Designing a minibinder for a DUF1905 protein

How can a small helical protein hold on to a surface that is both oily and charged? This site on a DUF1905 domain-containing protein from Hyphomicrobiales mixes aromatic rings, set on strands and loops, with positively charged loop residues. Covering a ring shelters it from water, but covering a polar group carries a cost unless that group finds a new partner.

The target sequence: MFRCEVQAEIWVYPGKGGWHFVTLPLEPGAWIKTAMVGMARPWGSLGVEAVIGQTRWRTSLFPDKKSGSLLLPIKTAVRVREGLRAGDTANLTIEIEL

The starting binder: DEEEKEEENHGLRVQMFVMYLAVEEKMEEYGFSEEDIKFVRLIFEGFLPLLLAAGGSFKEKQKAQDKFYEKILKIIEEAKKLQ

Predicted structure:
Amino acid sequence: MFRCEVQAEIWVYPGKGGWHFVTLPLEPGAWIKTAMVGMARPWGSLGVEAVIGQTRWRTSLFPDKKSGSLLLPIKTAVRVREGLRAGDTANLTIEIEL
Amino acid sequence: DEEEKEEENHGLRVQMFVMYLAVEEKMEEYGFSEEDIKFVRLIFEGFLPLLLAAGGSFKEKQKAQDKFYEKILKIIEEAKKLQ
Repeated sequence: MFRCEVQAEIWVYPGKGGWHFVTLPLEPGAWIKTAMVGMARPWGSLGVEAVIGQTRWRTSLFPDKKSGSLLLPIKTAVRVREGLRAGDTANLTIEIEL
Repeated sequence: DEEEKEEENHGLRVQMFVMYLAVEEKMEEYGFSEEDIKFVRLIFEGFLPLLLAAGGSFKEKQKAQDKFYEKILKIIEEAKKLQ
């Protein structure tokens, strides 16, 4: 199992659905893409486990051409439990089973 | 104009991902199995390349994407009633 820690600001996608995301910093994003080569779904999404504070959940990383990195969605239950909102900086641990 | 088309396609991809996330969350709330959720994910994954390859304007593709999303939501709501 591989683990990395990142810090990123939460933002809201402006389209339908209105989901909250963080954009991973470039270096961790590149590392994860390399570590998970051959594990991508047709979207290029990558299944990972994420930890914020006391909350652990499974999620998917989505390649983002604009940033050159990966988007990590933060579902409502996680945000409510951890008291997070758009504009906050989240400290995340991303765990990958290889 | 190639940059515009690529930007439009990226927008369709991100919107499709967001729509899937909304459906996944609703299915989890409704208590659907992980197998059922995986099946729906595969439907979204299959629809996206067809949408991108289809003829038509960006606006027409957005409309098709919206119709697809609404149909999936309707199926999920009907399936919930059968539980």

All structures and outcomes here express how a computational model sees the interface, and none comes from an experiment. Each variant is built on the template, meaning the best design so far, and compared with it.

Q: What does E6W do near the start of the binder's first helix?

A: The variant is predicted to bind more weakly. Binder Glu6 lies against target Lys65, an agreeable neighbour for an acid. Tryptophan removes the charge and adds bulk, but the variant cannot be placed reliably on the target, so the cause is uncertain. Glu6 stays.

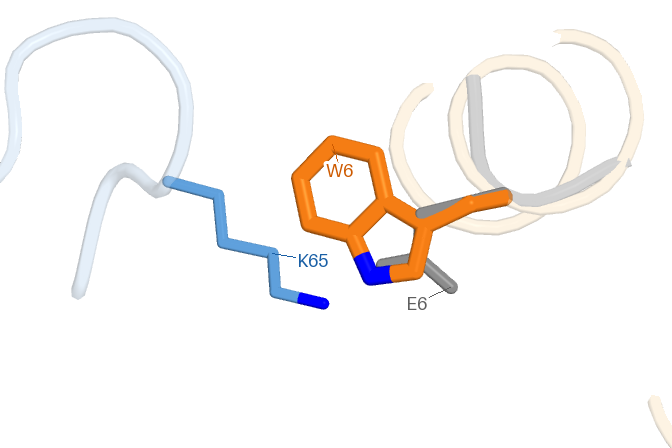
E6W is overlaid on the template's pose near target Lys65, with the old side chain gray, the new one orange and target residues blue. In every panel, a dashed line is a polar contact in that particular model; a bond that most other predictions lack is treated as absent in the text.

Q: How does E25R fare, farther along that helix?

A: Weaker binding is predicted, and Glu25 is kept. This binder glutamate rests against target Trp19 and hydrogen bonds with target Thr76, including its backbone. An arginine side chain cannot accept hydrogen bonds as a carboxylate does, which may explain the loss, although the variant has no trustworthy pose to confirm it.

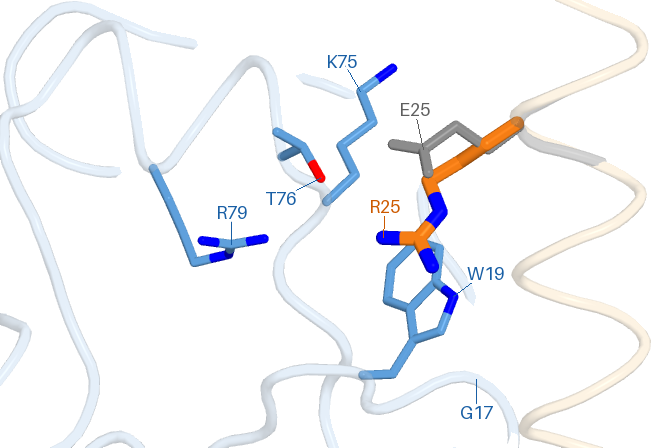
E25R is overlaid on the template's pose among target Gly17, Trp19, Lys75, Thr76 and Arg79.

Q: What follows from E7D, which shortens an acid in the first helix?

A: This variant is predicted to bind more tightly and becomes the template. Binder Glu7 has no steady partner, while Asp7 just reaches target Lys65. Elsewhere, binder Arg13 meets target Phe62, and the binder's Arg41 meets the target's Arg41. So faint a touch at the substituted position does not explain the gain by itself.

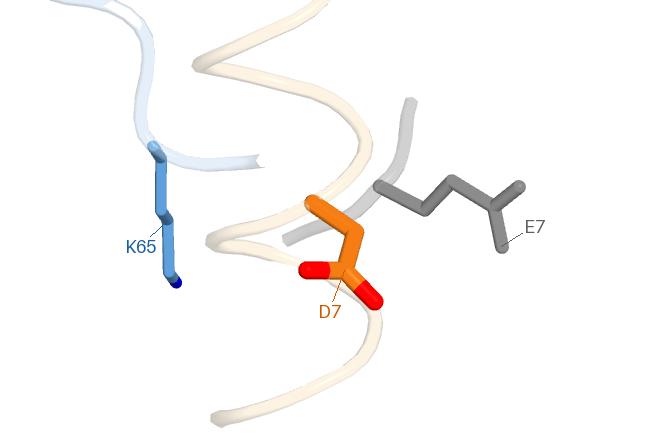
E7D is shown beside target Lys65.

Q: And V14L, in the middle of the first helix?

A: Predicted binding tightens, so Leu14 is carried forward. Binder Val14 sits against target Tyr13 and Phe62. Leucine keeps those neighbours and extends to target Leu71, on a strand. Its extra carbon probably fills hydrophobic space that valine leaves open.

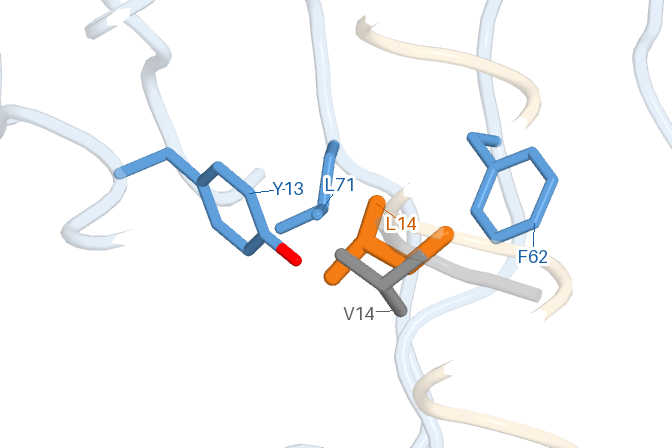
V14L appears with target Tyr13, Phe62 and Leu71.

Q: What happens when A22T adds a hydroxyl to the same helix?

A: The variant is expected to bind more tightly, and Thr22 joins the template. Where binder Ala22 only grazes target Trp19, threonine hydrogen bonds to it. Tryptophan is mostly oily, but its ring NH can donate to a hydroxyl, a plausible source of the gain. Meanwhile, binder His10 gains a hydrogen bond to the backbone of target Pro63, and binder Gln15 loses one to the backbone of target Lys16.

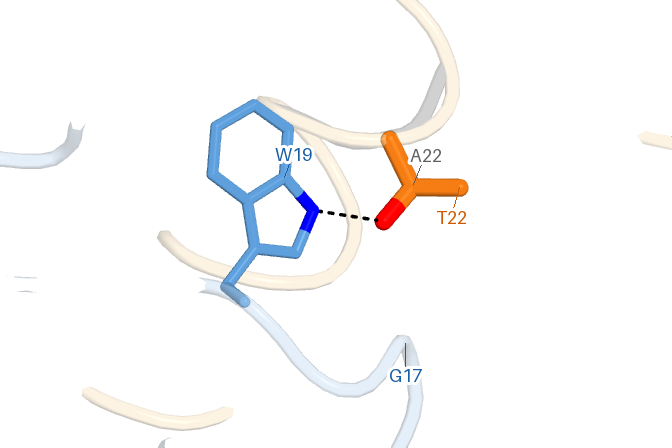
A22T is drawn with target Gly17 and Trp19.

Q: H10Y trades one ring for another in the first helix. With what result?

A: Tighter binding is predicted, and Tyr10 is adopted. Binder His10 touches target Lys65 and hydrogen bonds to the backbone of target Pro63. Tyrosine preserves these interactions, lies against target Phe62 and Pro63, and also bonds to the backbone of Lys65. A larger ring with a polar tip seems well suited to this junction of strand and loop.

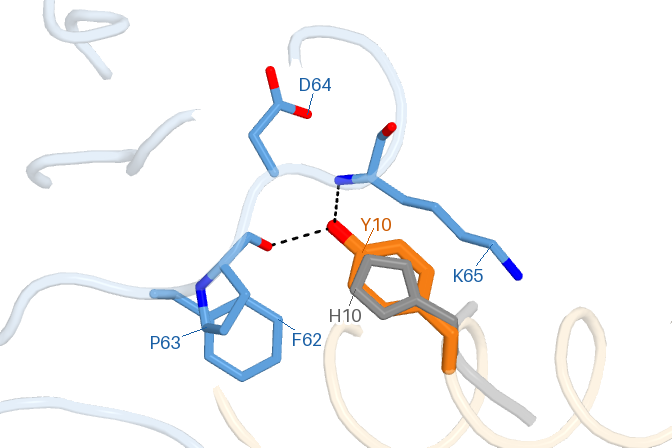
H10Y is shown with target Phe62, Pro63, Asp64 and Lys65.

Q: What about R13K, an exchange of positive residues in the first helix?

A: Predicted binding is about the same, so Arg13 remains. The binder's arginine leans on target Trp43, whereas lysine only brushes Trp43 and target Phe62. Binder Met19 also picks up target Lys16. Either these shifts offset each other or the arginine contact is worth little.

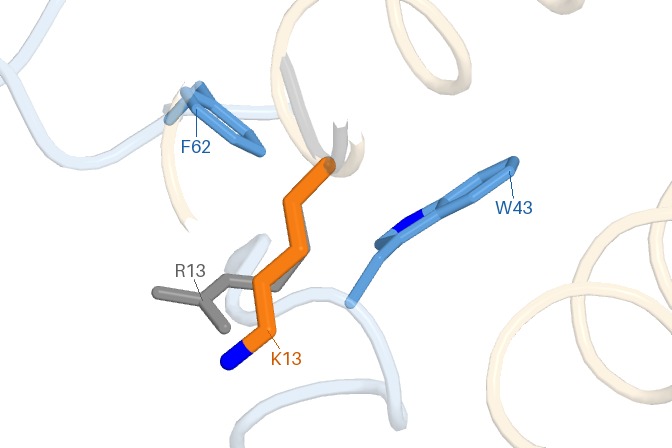
R13K appears beside target Trp43 and Phe62.

Q: How does K38E, a charge reversal in the second helix, turn out?

A: The variant is predicted to bind about as tightly as the template, which keeps Lys38. That binder lysine has no lasting contact, while glutamate forms a salt bridge with target Arg41. An exposed ion pair may barely repay the cost of displacing water from its charges.

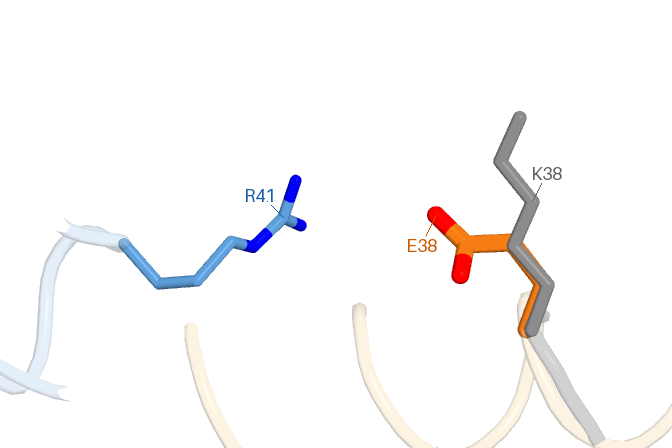
K38E is drawn with target Arg41.

Q: Back in the first helix, what is the effect of Y20V?

A: Computed binding hardly changes, and the substitution is set aside. Like binder Tyr20, valine contacts target Trp43, so a ring is apparently not required to reach it. Elsewhere, binder Arg13 gains contact with target Phe62, while binder Val18 loses target Trp19 and Phe21, with no clear net effect.

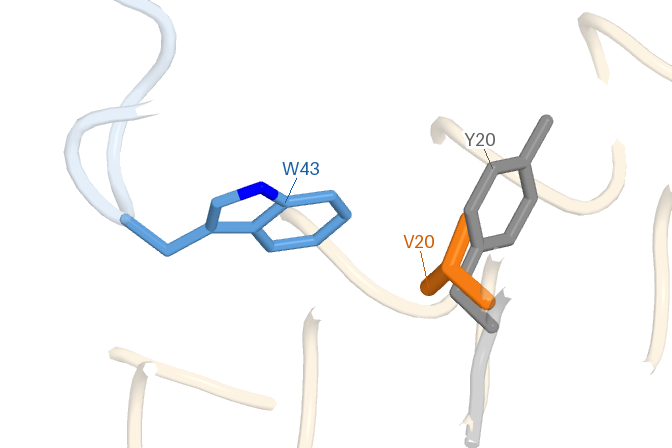
Y20V is shown next to target Trp43.

Q: What if the neighbouring substitutions M19Y and Y20F are made together?

A: The resulting variant is predicted to bind more tightly, and both enter the template. Binder Met19 scarcely reaches target Lys16, but Tyr19 settles against it, perhaps using the lysine's hydrocarbon stem. Binder Phe20 keeps the contact that tyrosine makes with target Trp43. Other contacts appear too, including binder Gln15 with target Tyr13. Neither substitution is tested alone, so the credit cannot be divided.

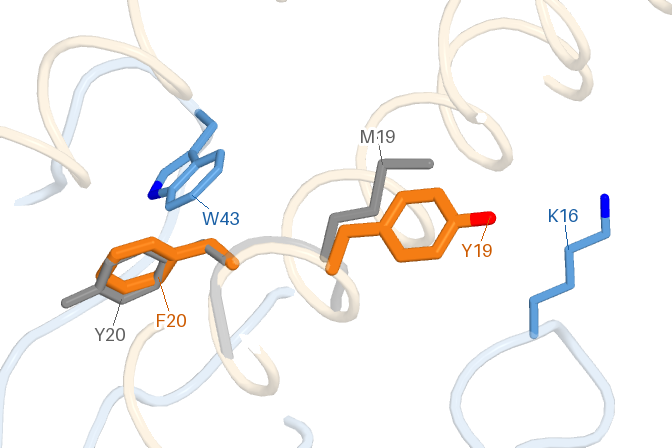
M19Y and Y20F appear with target Lys16 and Trp43.

Q: How does the pair F17N and E28R fare, both in the first helix?

A: Far weaker binding is predicted, and neither is kept. Binder Phe17 nestles among target Trp43, Ser60, Phe62 and Pro73. Asparagine still touches Trp43 and Phe62, and even hydrogen bonds to Trp43, but gives up Ser60 and Pro73. Binder Arg28 loses the salt bridge that Glu28 makes with target Lys75, and binder Asp7 and Tyr10 lose some of their contacts as well. Poorer hydrophobic burial and the reversed charge could both contribute.

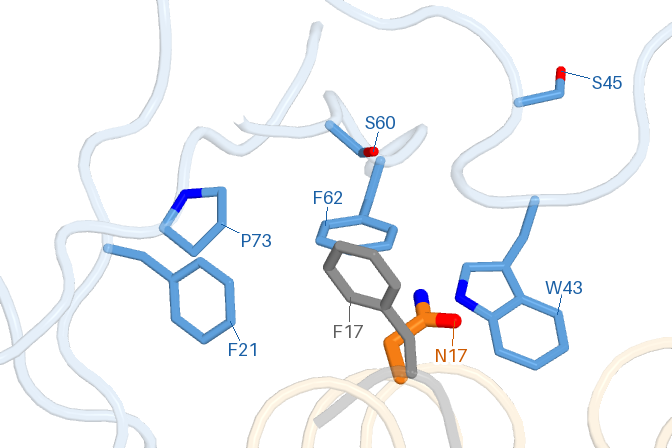
F17N is shown among target Phe21, Trp43, Ser45, Ser60, Phe62 and Pro73.

Q: What comes of L21A, also in the first helix?

A: This variant is predicted to bind much more weakly, so Leu21 stays. The binder's leucine spans target Trp19, Phe21 and Pro73, while alanine reaches only Trp19. A lone methyl group probably leaves a hollow in the oily centre of the interface. Binder Leu14 also slips away from target Leu71.

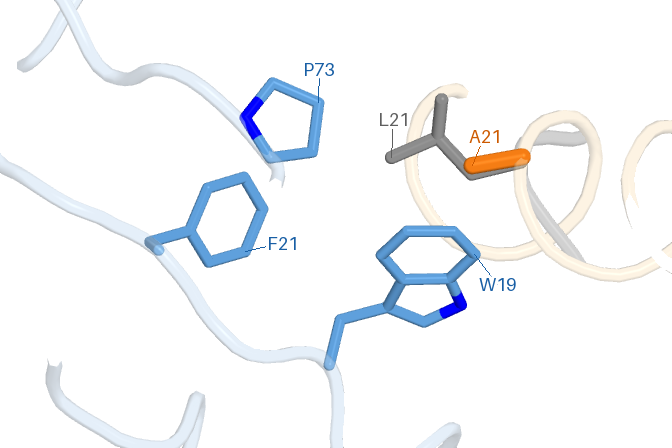
L21A is drawn with target Trp19, Phe21 and Pro73.

Q: What does R13K do in combination with Y19H?

A: Modelled binding weakens, and the template stands. At binder position 13, either residue only skims target Trp43 and Phe62. Binder His19 retains just a trace of the contact between Tyr19 and target Lys16, and binder Gln15 loses its hydrogen bond to target Tyr13. Since R13K alone is neutral on an earlier template, the smaller, more polar ring at position 19 is the likelier cause.

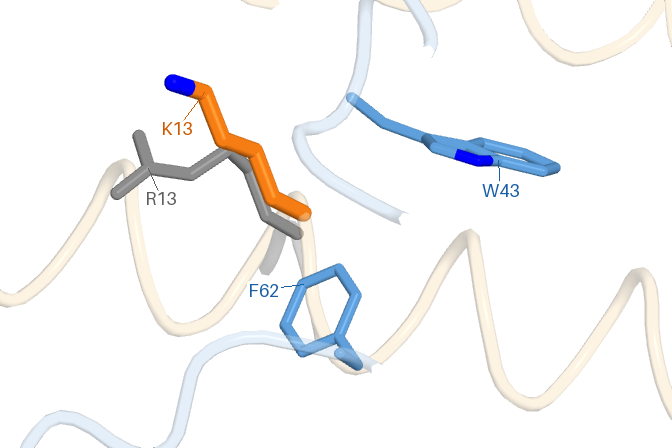
R13K is shown near target Trp43 and Phe62.

Q: Where does Y10V lead, early in the first helix?

A: It leads to weaker predicted binding, and Tyr10 is retained. The binder's tyrosine lies along the target from Phe62 to Lys65 and hydrogen bonds to the backbone there. Valine, short and without a hydroxyl, makes only glancing contact with Lys65. Together with the histidine result, this suggests that the position rewards reach combined with hydrogen bonding.

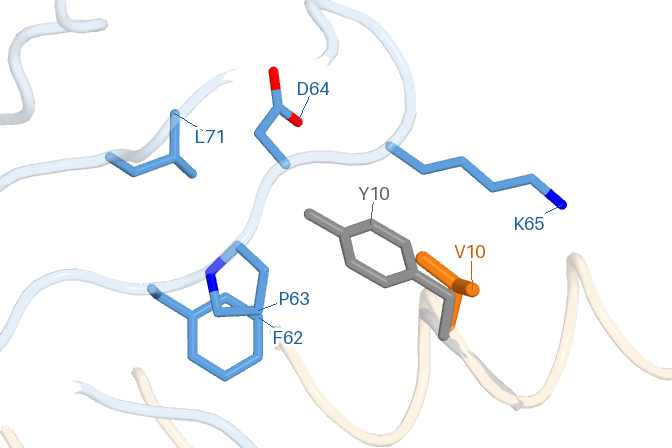
Y10V appears with target Phe62, Pro63, Asp64, Lys65 and Leu71.

Q: And E28D, late in the first helix?

A: No real change in binding is predicted, so the template keeps Glu28. Its salt bridge to target Lys75 fades to a light touch with the shorter aspartate. The bridge may contribute little, or a nearby negative charge may be enough.

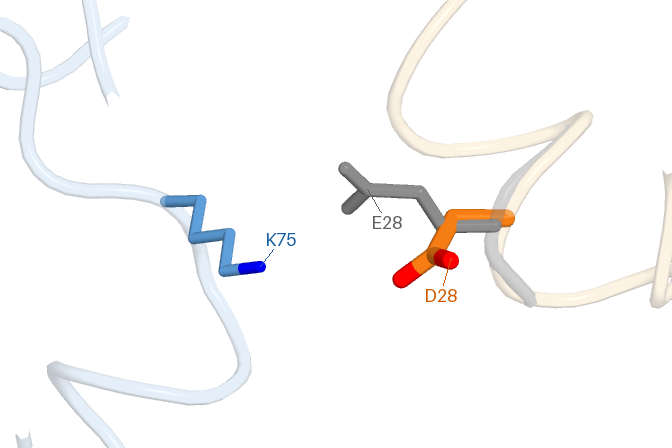
E28D is drawn beside target Lys75.

Q: What happens with M16S and E28Q together in the first helix?

A: The variant is expected to bind more weakly and is not carried forward. Binder Met16 rests on target Trp43, which serine hardly reaches. Binder Gln28, being uncharged, replaces the salt bridge to target Lys75 with a faint contact. Lost cover for the tryptophan, lost charge, or both may be responsible.

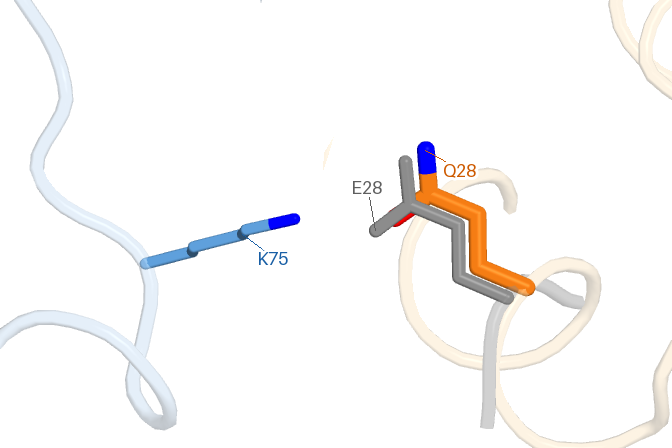
E28Q is shown beside target Lys75.

The best design overall carries E7D, H10Y, V14L, M19Y, Y20F and A22T. It is predicted to bind far more tightly than the starting binder, and its interface is modelled with confidence.

Its sequence: DEEEKEDENYGLRLQMFVYFLTVEEKMEEYGFSEEDIKFVRLIFEGFLPLLLAAGGSFKEKQKAQDKFYEKILKIIEEAKKLQ

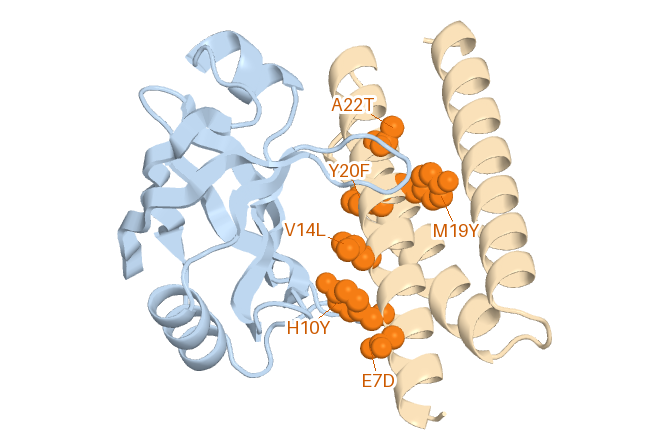
The final complex shows the target in pale blue and the binder in pale orange, with side chains that differ from the start as orange spheres.

What, then, does this target want? The predictions favor a first helix with a well-filled hydrophobic face. Binder Leu14, Phe17, Val18 and Leu21 together cover target Tyr13, Trp19, Phe21, Phe62, Leu71 and Pro73, with the most direct evidence supporting leucine at positions 14 and 21. Binder Met16 and Phe20 join Phe44 and Leu48 of the second helix around target Trp43, although position 20 also tolerates valine.

Around that core, the predictions favor side chains that reach specific partners: binder Tyr10 for the backbone of target Pro63 and Lys65, binder Thr22 for target Trp19, binder Glu25 for target Thr76, and probably binder Tyr19 for target Lys16. Acids at binder positions 7, 28, 45 and 66 complement the target's positive rim, though an added salt bridge need not improve predicted binding.

The changes to avoid are shrinking binder Leu21 to alanine or Tyr10 to valine, reversing the charge at position 25, and placing tryptophan at position 6. Small polar residues at binder positions 16 and 17 also look unfavorable, though each is seen only alongside loss of the acid at position 28.